# Substitutions in a minibinder against a bacterial CoA-binding protein

The target was a bacterial CoA-binding protein, possibly a single domain of it. Its site combined helices and loops bearing aromatic, aliphatic and basic side chains.

Target sequence: MRSLAASLRRIAVLGIKPDDRTYEPAHYVPAKLQRLGVEIVPVPTRYPEVDVILGVPVQRDLRAVGAVDLVCVFRRTEDLPPHEADLVALGPPAVWLQSGIRDDAFAARLVEAGIDVVQSRCLMVERMRG

Starting minibinder, 81 residues: GEEEEELENEIIVQLSFLMDVAEGDPELKQILNELEEVLEKKGPSKELLKALKEAAKEFEKLPPKERRKKIRKILKKFKNQ

In silico complex, binder last:
Amino acid sequence: MRSLAASLRRIAVLGIKPDDRTYEPAHYVPAKLQRLGVEIVPVPTRYPEVDVILGVPVQRDLRAVGAVDLVCVFRRTEDLPPHEADLVALGPPAVWLQSGIRDDAFAARLVEAGIDVVQSRCLMVERMRG
Amino acid sequence: GEEEEELENEIIVQLSFLMDVAEGDPELKQILNELEEVLEKKGPSKELLKALKEAAKEFEKLPPKERRKKIRKILKKFKNQ
């Protein structure tokens, strides 16, 4: 867990919020990781008028993000199921559900598909702890 | 427990944001450090998280004096509990 967070080079952030939401964790956490040298692929699920987040063109097709170390998820627990097929198709080494987001059945299905899952932890906090 | 750890992590995220906005204001950074010490000694609470989230929403718009006043008010409330 801490080792995974410490070695990140490129991640996708599903549910990232736009640049005018500086105080929200779904923006602040990826912004902080980017400042620490992590490449961010912004994958917003809302804000159809937004084309760029954190200086990076948005990617709305999770299947098209390319090779990432993990997908960091800022989606409410009840909003997780629609993303399952895309996550399985992408096949990242890990999926990281941010603070307060936990769905054991969803996580079990991803694990069955060969994807490691971290639930209800903050990637920024774990990276800072080393 | 797990619920307490999750709450603490959310508080740490909010404090990190406030600390970044406080760059260049040593007095404010000191007040925020005292609040981190309160968190360490007394543990996380939902009330503290709510107060920090409300502060974070407006913090960038506030002049430095008002930022310091807002964090001192939070510190005083939670230091004395």

Helix 1 of the binder ran from the target's Arg102 and Ser120, across Val125 and Pro25, to Tyr28 and Lys32. Helix 3 met the target's Thr22 and Tyr23. All structures and binding effects were computed, not measured, and may be mistaken. Each design made one substitution in the reference, the best binder up to that point, and was compared with it.

## p.Ser16Asp

The substitution p.Ser16Asp was predicted to be neutral. In helix 1, aspartate kept the serine's hydrogen bonding and packing with target Tyr28, adding packing on Met124 and a salt bridge to Lys32. Losses elsewhere, including the bridge from binder Glu6 to target Arg102, may have offset these gains. Serine was retained.

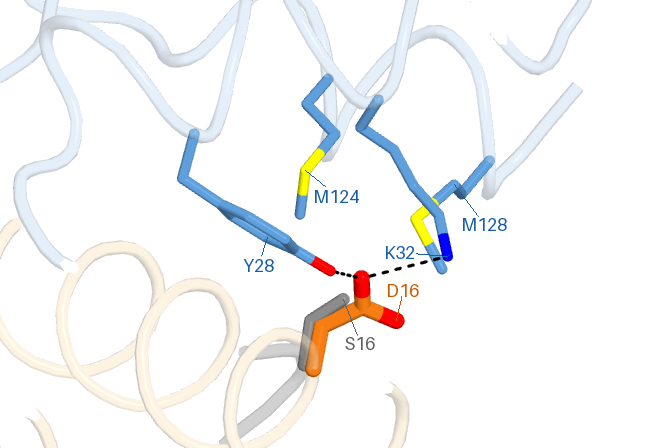
p.Ser16Asp, with the old side chain in gray, the new one in orange, and target Tyr28, Lys32, Met124 and Met128 in blue. The close-ups each come from a single predicted structure, whose polar contacts are dashed; some don't hold up in repeat predictions, and the text doesn't count them.

## p.Lys57Glu

Predicted affinity was essentially unchanged by p.Lys57Glu, which was not kept. Both lysine and glutamate at this helix 3 position packed against target Tyr23, suggesting that the contact depended little on charge.

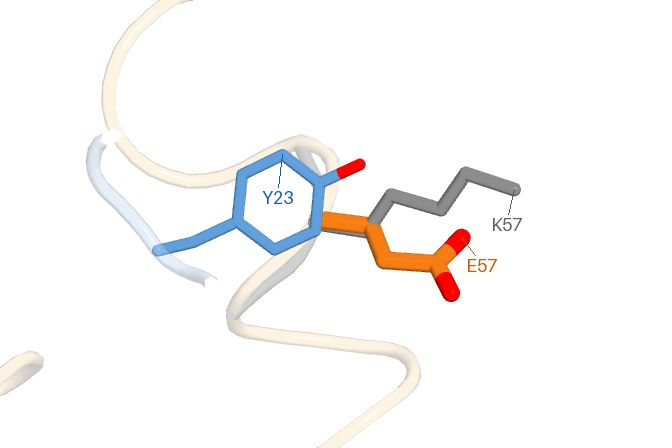
p.Lys57Glu beside target Tyr23.

## p.Ala56Ile

With p.Ala56Ile, predicted binding was much weaker, and alanine stayed. The helix 3 alanine had only grazed target Tyr23, whereas isoleucine packed against it. Binder Asn9 gained a hydrogen bond to the target's Cys122 backbone, but binder Val13 lost target Val29. The added bulk may have shifted how helix 1 sat.

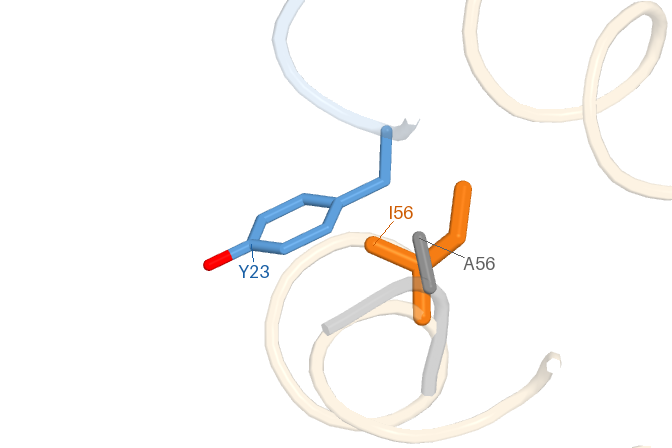
p.Ala56Ile beside target Tyr23.

## p.Val13Leu

The p.Val13Leu design came out far behind in the prediction and was dropped. Valine, midway along helix 1, packed on target Pro25, Val29, Cys122 and Met124. Leucine kept these partners and reached Tyr28, but binder Glu6 lost its bridge to target Arg102 and binder Glu10 left target Ser99. The longer side chain may have fitted this hydrophobic patch only by displacing the helix.

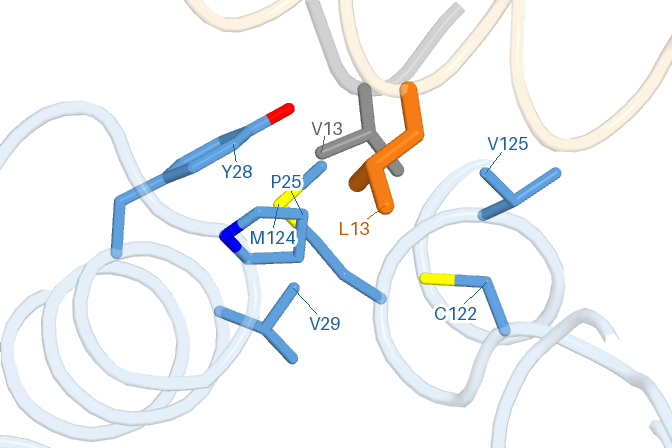
p.Val13Leu among target Pro25, Tyr28, Val29, Cys122, Met124 and Val125.

## p.Lys57Arg

p.Lys57Arg made no appreciable difference to predicted affinity, so lysine remained. Arginine packed on target Tyr23 as lysine and glutamate had, while binder Val13 lost contact with target Cys122. Any of these long side chains could apparently lie against the ring.

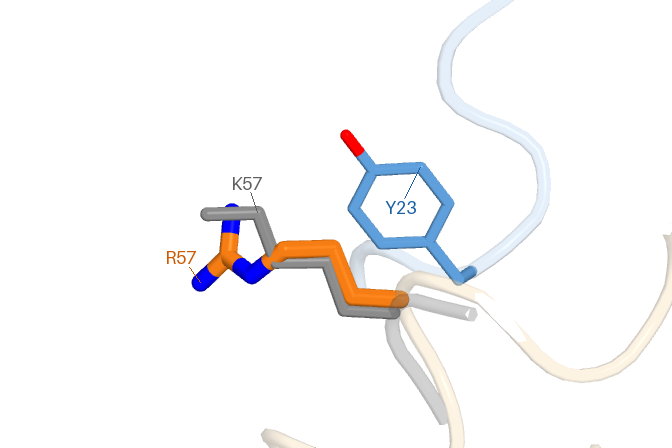
p.Lys57Arg beside target Tyr23.

## p.Glu5Arg

p.Glu5Arg was computed to be favorable and became the reference. Near the start of helix 1, glutamate had formed salt bridges with target Arg121 and Arg129 while lying close to the like-charged Glu126. Arginine instead packed on Arg121 and hydrogen-bonded to the Ser120 backbone.

These new contacts and the escape from Glu126 may have helped, but they did not fully explain the result. The new positive charge lay near target Arg102 and Arg121, and binder Glu6, Glu10 and Val13 lost their respective contacts with target Arg102, Ser99 and Cys122.

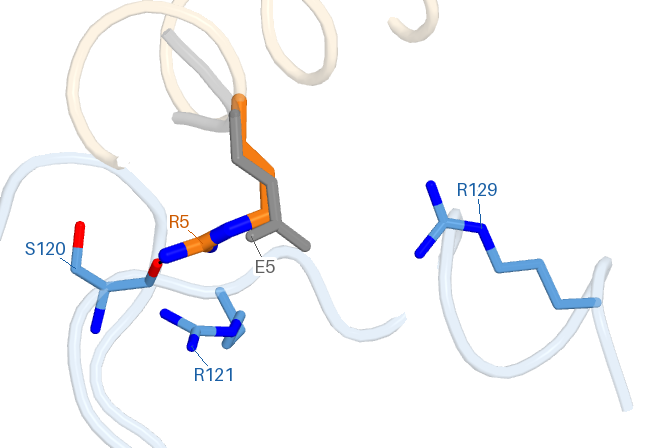
p.Glu5Arg with target Ser120, Arg121 and Arg129.

## p.Phe59Met

Made in the Arg5 reference, p.Phe59Met was predicted to be neutral and was not adopted. Neither side chain at this helix 3 position touched the target consistently, which probably accounted for the tolerance.

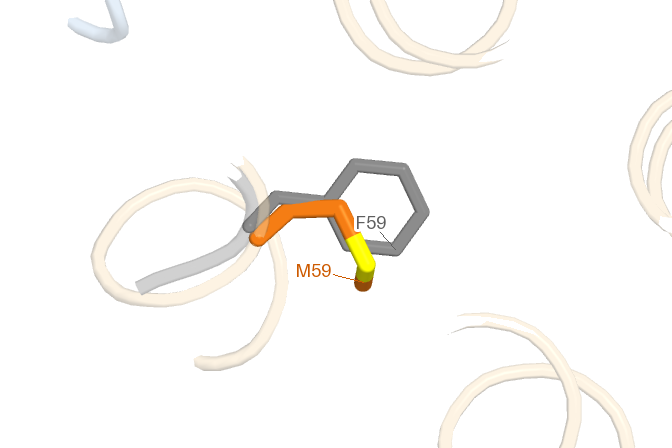
p.Phe59Met, with no target residue near enough to be drawn.

## p.Phe17Leu

The substitution p.Phe17Leu was predicted to be strongly deleterious and was rejected. The helix 1 phenylalanine packed on target Thr22, Tyr23 and Tyr28, and its backbone hydrogen-bonded to Tyr28. With leucine, the binder could not be placed reliably on the target. Hydrophobicity alone seemed insufficient where a broad, flat ring had met the tyrosines.

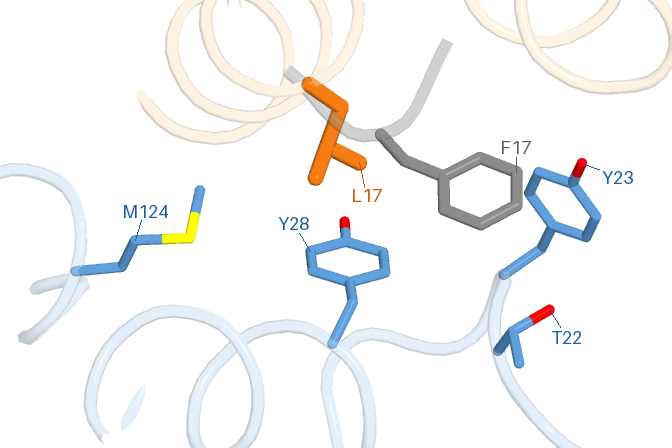
p.Phe17Leu with target Thr22, Tyr23, Tyr28 and Met124.

## p.Phe17Arg

Predicted affinity was also far lower with p.Phe17Arg, and phenylalanine stayed. No dependable binding arrangement emerged, so the arginine's contacts could not be assigned. Together with the leucine result, this suggested that the surface formed by target Thr22, Tyr23 and Tyr28 preferred an aromatic ring.

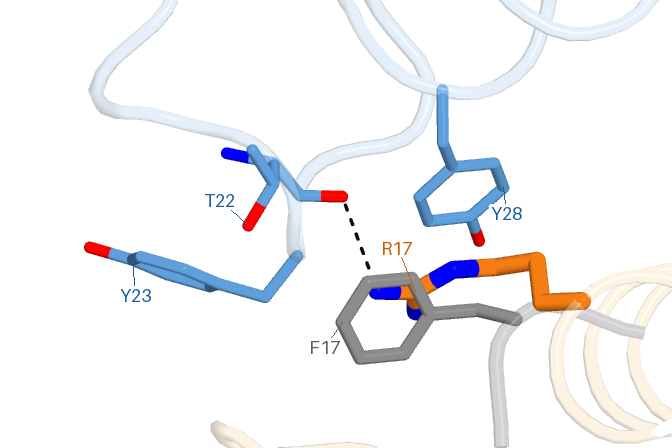
p.Phe17Arg with target Thr22, Tyr23 and Tyr28.

## p.Asp20Ser

p.Asp20Ser was computed to be highly unfavorable and was discarded. In the reference, this helix 1 aspartate packed on and hydrogen-bonded to target Tyr28, and formed salt bridges with Lys32 and Arg35. Serine left the binder's placement uncertain. Being shorter and uncharged, it probably could not anchor the helix to this basic patch.

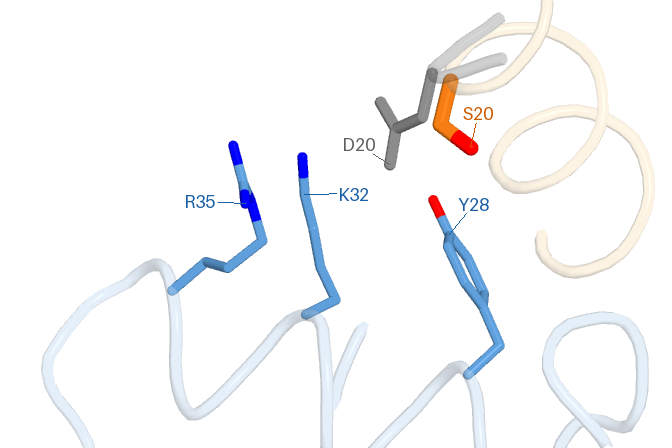
p.Asp20Ser with target Tyr28, Lys32 and Arg35.

## p.Glu60Tyr

For p.Glu60Tyr, predicted binding was markedly weaker, so glutamate was retained. The helix 3 glutamate hydrogen-bonded to target Thr22, which tyrosine only brushed. Binder Val13 also lost the packing on target Tyr28 that it had in the reference. The bulky ring apparently could not replace the carboxylate as a partner for the threonine.

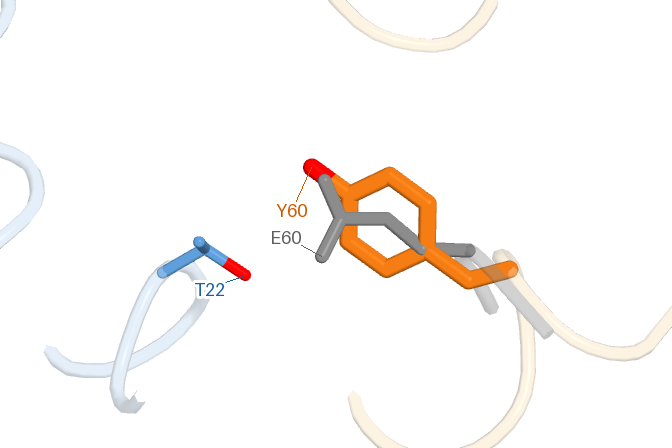
p.Glu60Tyr beside target Thr22.

## p.Gln14Asn

The p.Gln14Asn design finished level with the reference in the prediction and was set aside. The helix 1 glutamine made only glancing contact with target Tyr23 and Pro25, and the shorter asparagine made no lasting contact. This marginal interaction seemed to contribute little.

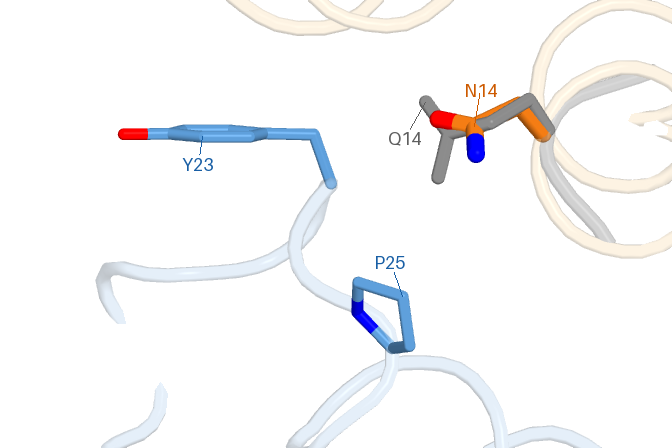
p.Gln14Asn near target Tyr23 and Pro25.

## p.Glu6Leu

p.Glu6Leu was predicted to be neutral and was not carried forward. In the reference, this helix 1 glutamate hydrogen-bonded to target Ser120 but no longer paired with Arg102. Leucine packed on the target's loop residues Ser99 and Gly100 instead, in what appeared to be an even trade.

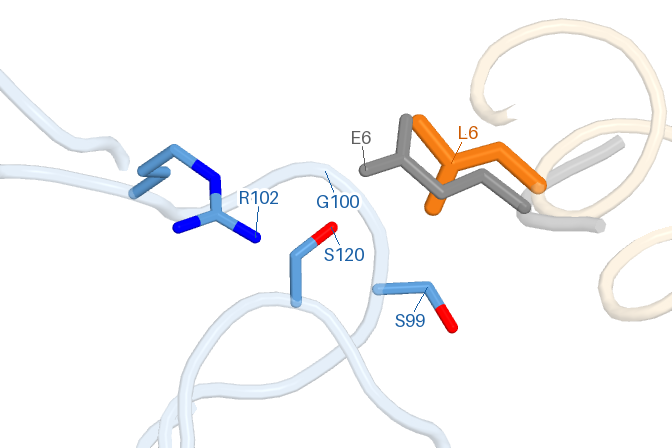
p.Glu6Leu with target Ser99, Gly100, Arg102 and Ser120.

## p.Glu6Val

The p.Glu6Val design came out ahead in the prediction and became the reference, carrying Arg5 with it. Like leucine, valine exchanged the hydrogen bond to target Ser120 for packing on Ser99 and Gly100. Here, however, binder Asn9 also gained packing on target Cys122. Since leucine met the same loop residues without benefit, the more compact valine may have let the helix settle more closely.

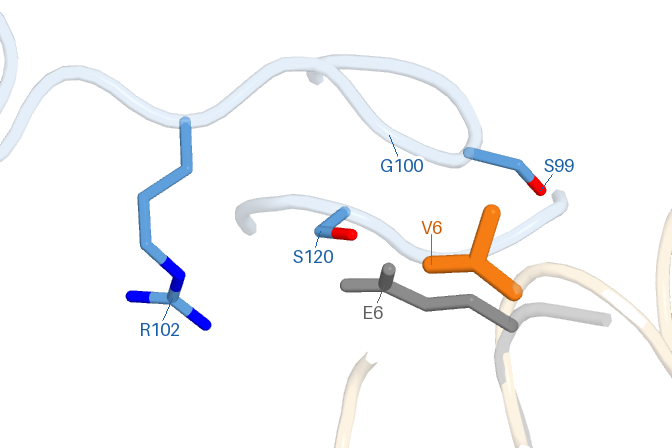
p.Glu6Val with target Ser99, Gly100, Arg102 and Ser120.

## p.Asn9Glu

Against the reference with Arg5 and Val6, p.Asn9Glu left predicted affinity about the same and was not kept. The helix 1 asparagine packed on target Cys122 and Val125. Glutamate preserved this, packed on Arg121, and hydrogen-bonded to Ser99 and the Cys122 backbone, while binder Arg5 gained hydrogen bonding to target Ser120. Repulsion from target Glu126, or the cost of shedding water from a carboxylate, may have cancelled the gains.

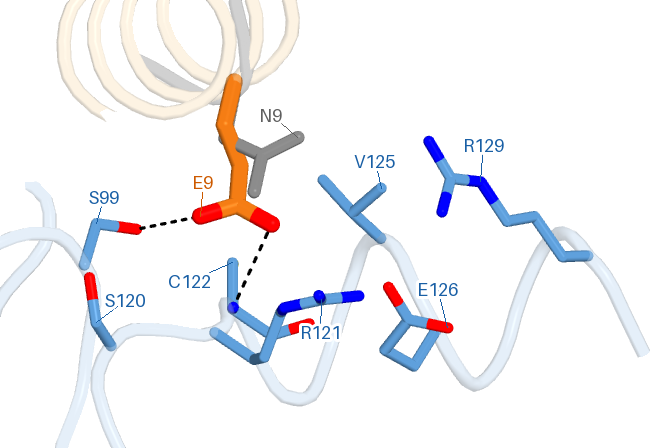
p.Asn9Glu with target Ser99, Ser120, Arg121, Cys122, Val125, Glu126 and Arg129.

## p.Phe17Leu in the Arg5 and Val6 background

In this background, p.Phe17Leu was again predicted to be strongly deleterious and was rejected. Without the phenylalanine that packed on target Thr22, Tyr23 and Tyr28, the binder had no reliable placement. Val6 evidently did not compensate for the missing ring.

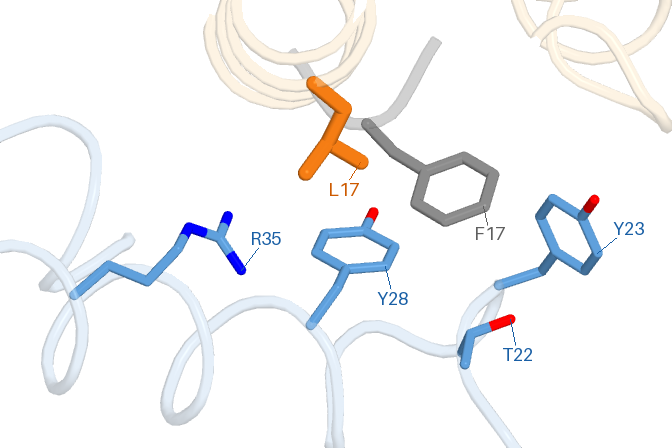
p.Phe17Leu with target Thr22, Tyr23, Tyr28 and Arg35.

## p.Phe59Met in the Arg5 and Val6 background

Repeating p.Phe59Met once more left predicted binding about level, and phenylalanine remained. As before, neither residue made persistent contact with the target.

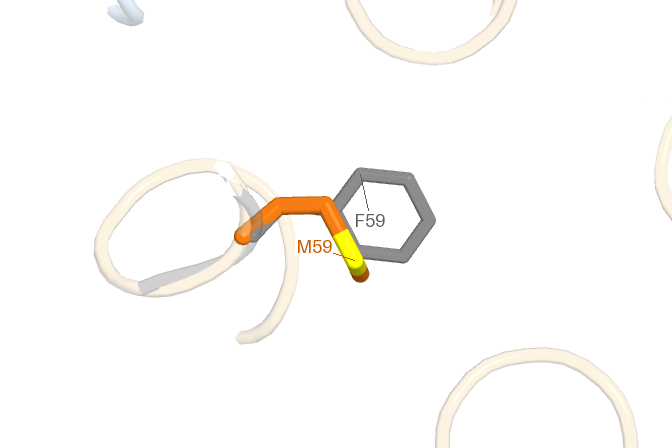
p.Phe59Met, with no target residue within drawing range.

## The final design

The best design overall was p.Glu5Arg + p.Glu6Val. It came out far ahead of the starting binder in the prediction, and its interface was modelled with confidence.

Final sequence: GEEERVLENEIIVQLSFLMDVAEGDPELKQILNELEEVLEKKGPSKELLKALKEAAKEFEKLPPKERRKKIRKILKKFKNQ

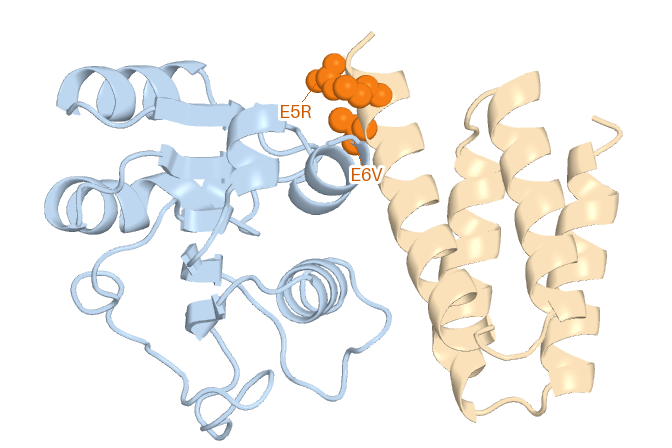
The final complex, with the target in pale blue, the binder in pale orange, and side chains that differ from the start as orange spheres.

## What the predictions favored for this target

The predictions favored a helix anchored around target Tyr28. On the binder, this meant an aromatic ring at position 17 against the target's tyrosines, a carboxylate at 20 for Lys32 and Arg35, and a compact valine at 13 in the hydrophobic patch. In helix 3, they favored a small residue at 56 and a glutamate at 60 to hydrogen-bond with target Thr22.

Near the start of helix 1, they favored arginine at 5 against target Arg121, despite the like charge, and valine at 6 against the target's Ser99 and Gly100. Binder positions 9, 14, 16, 57 and 59 tolerated the substitutions tried. Binder Glu2, paired with target Arg102, and binder Ile12, on target Val125, were never varied.

The changes to avoid, by these predictions, were added bulk at binder positions 13, 56 and 60, loss of the ring at 17, and loss of the acid at 20. Extra contacts or salt bridges alone were a poor guide to stronger predicted binding.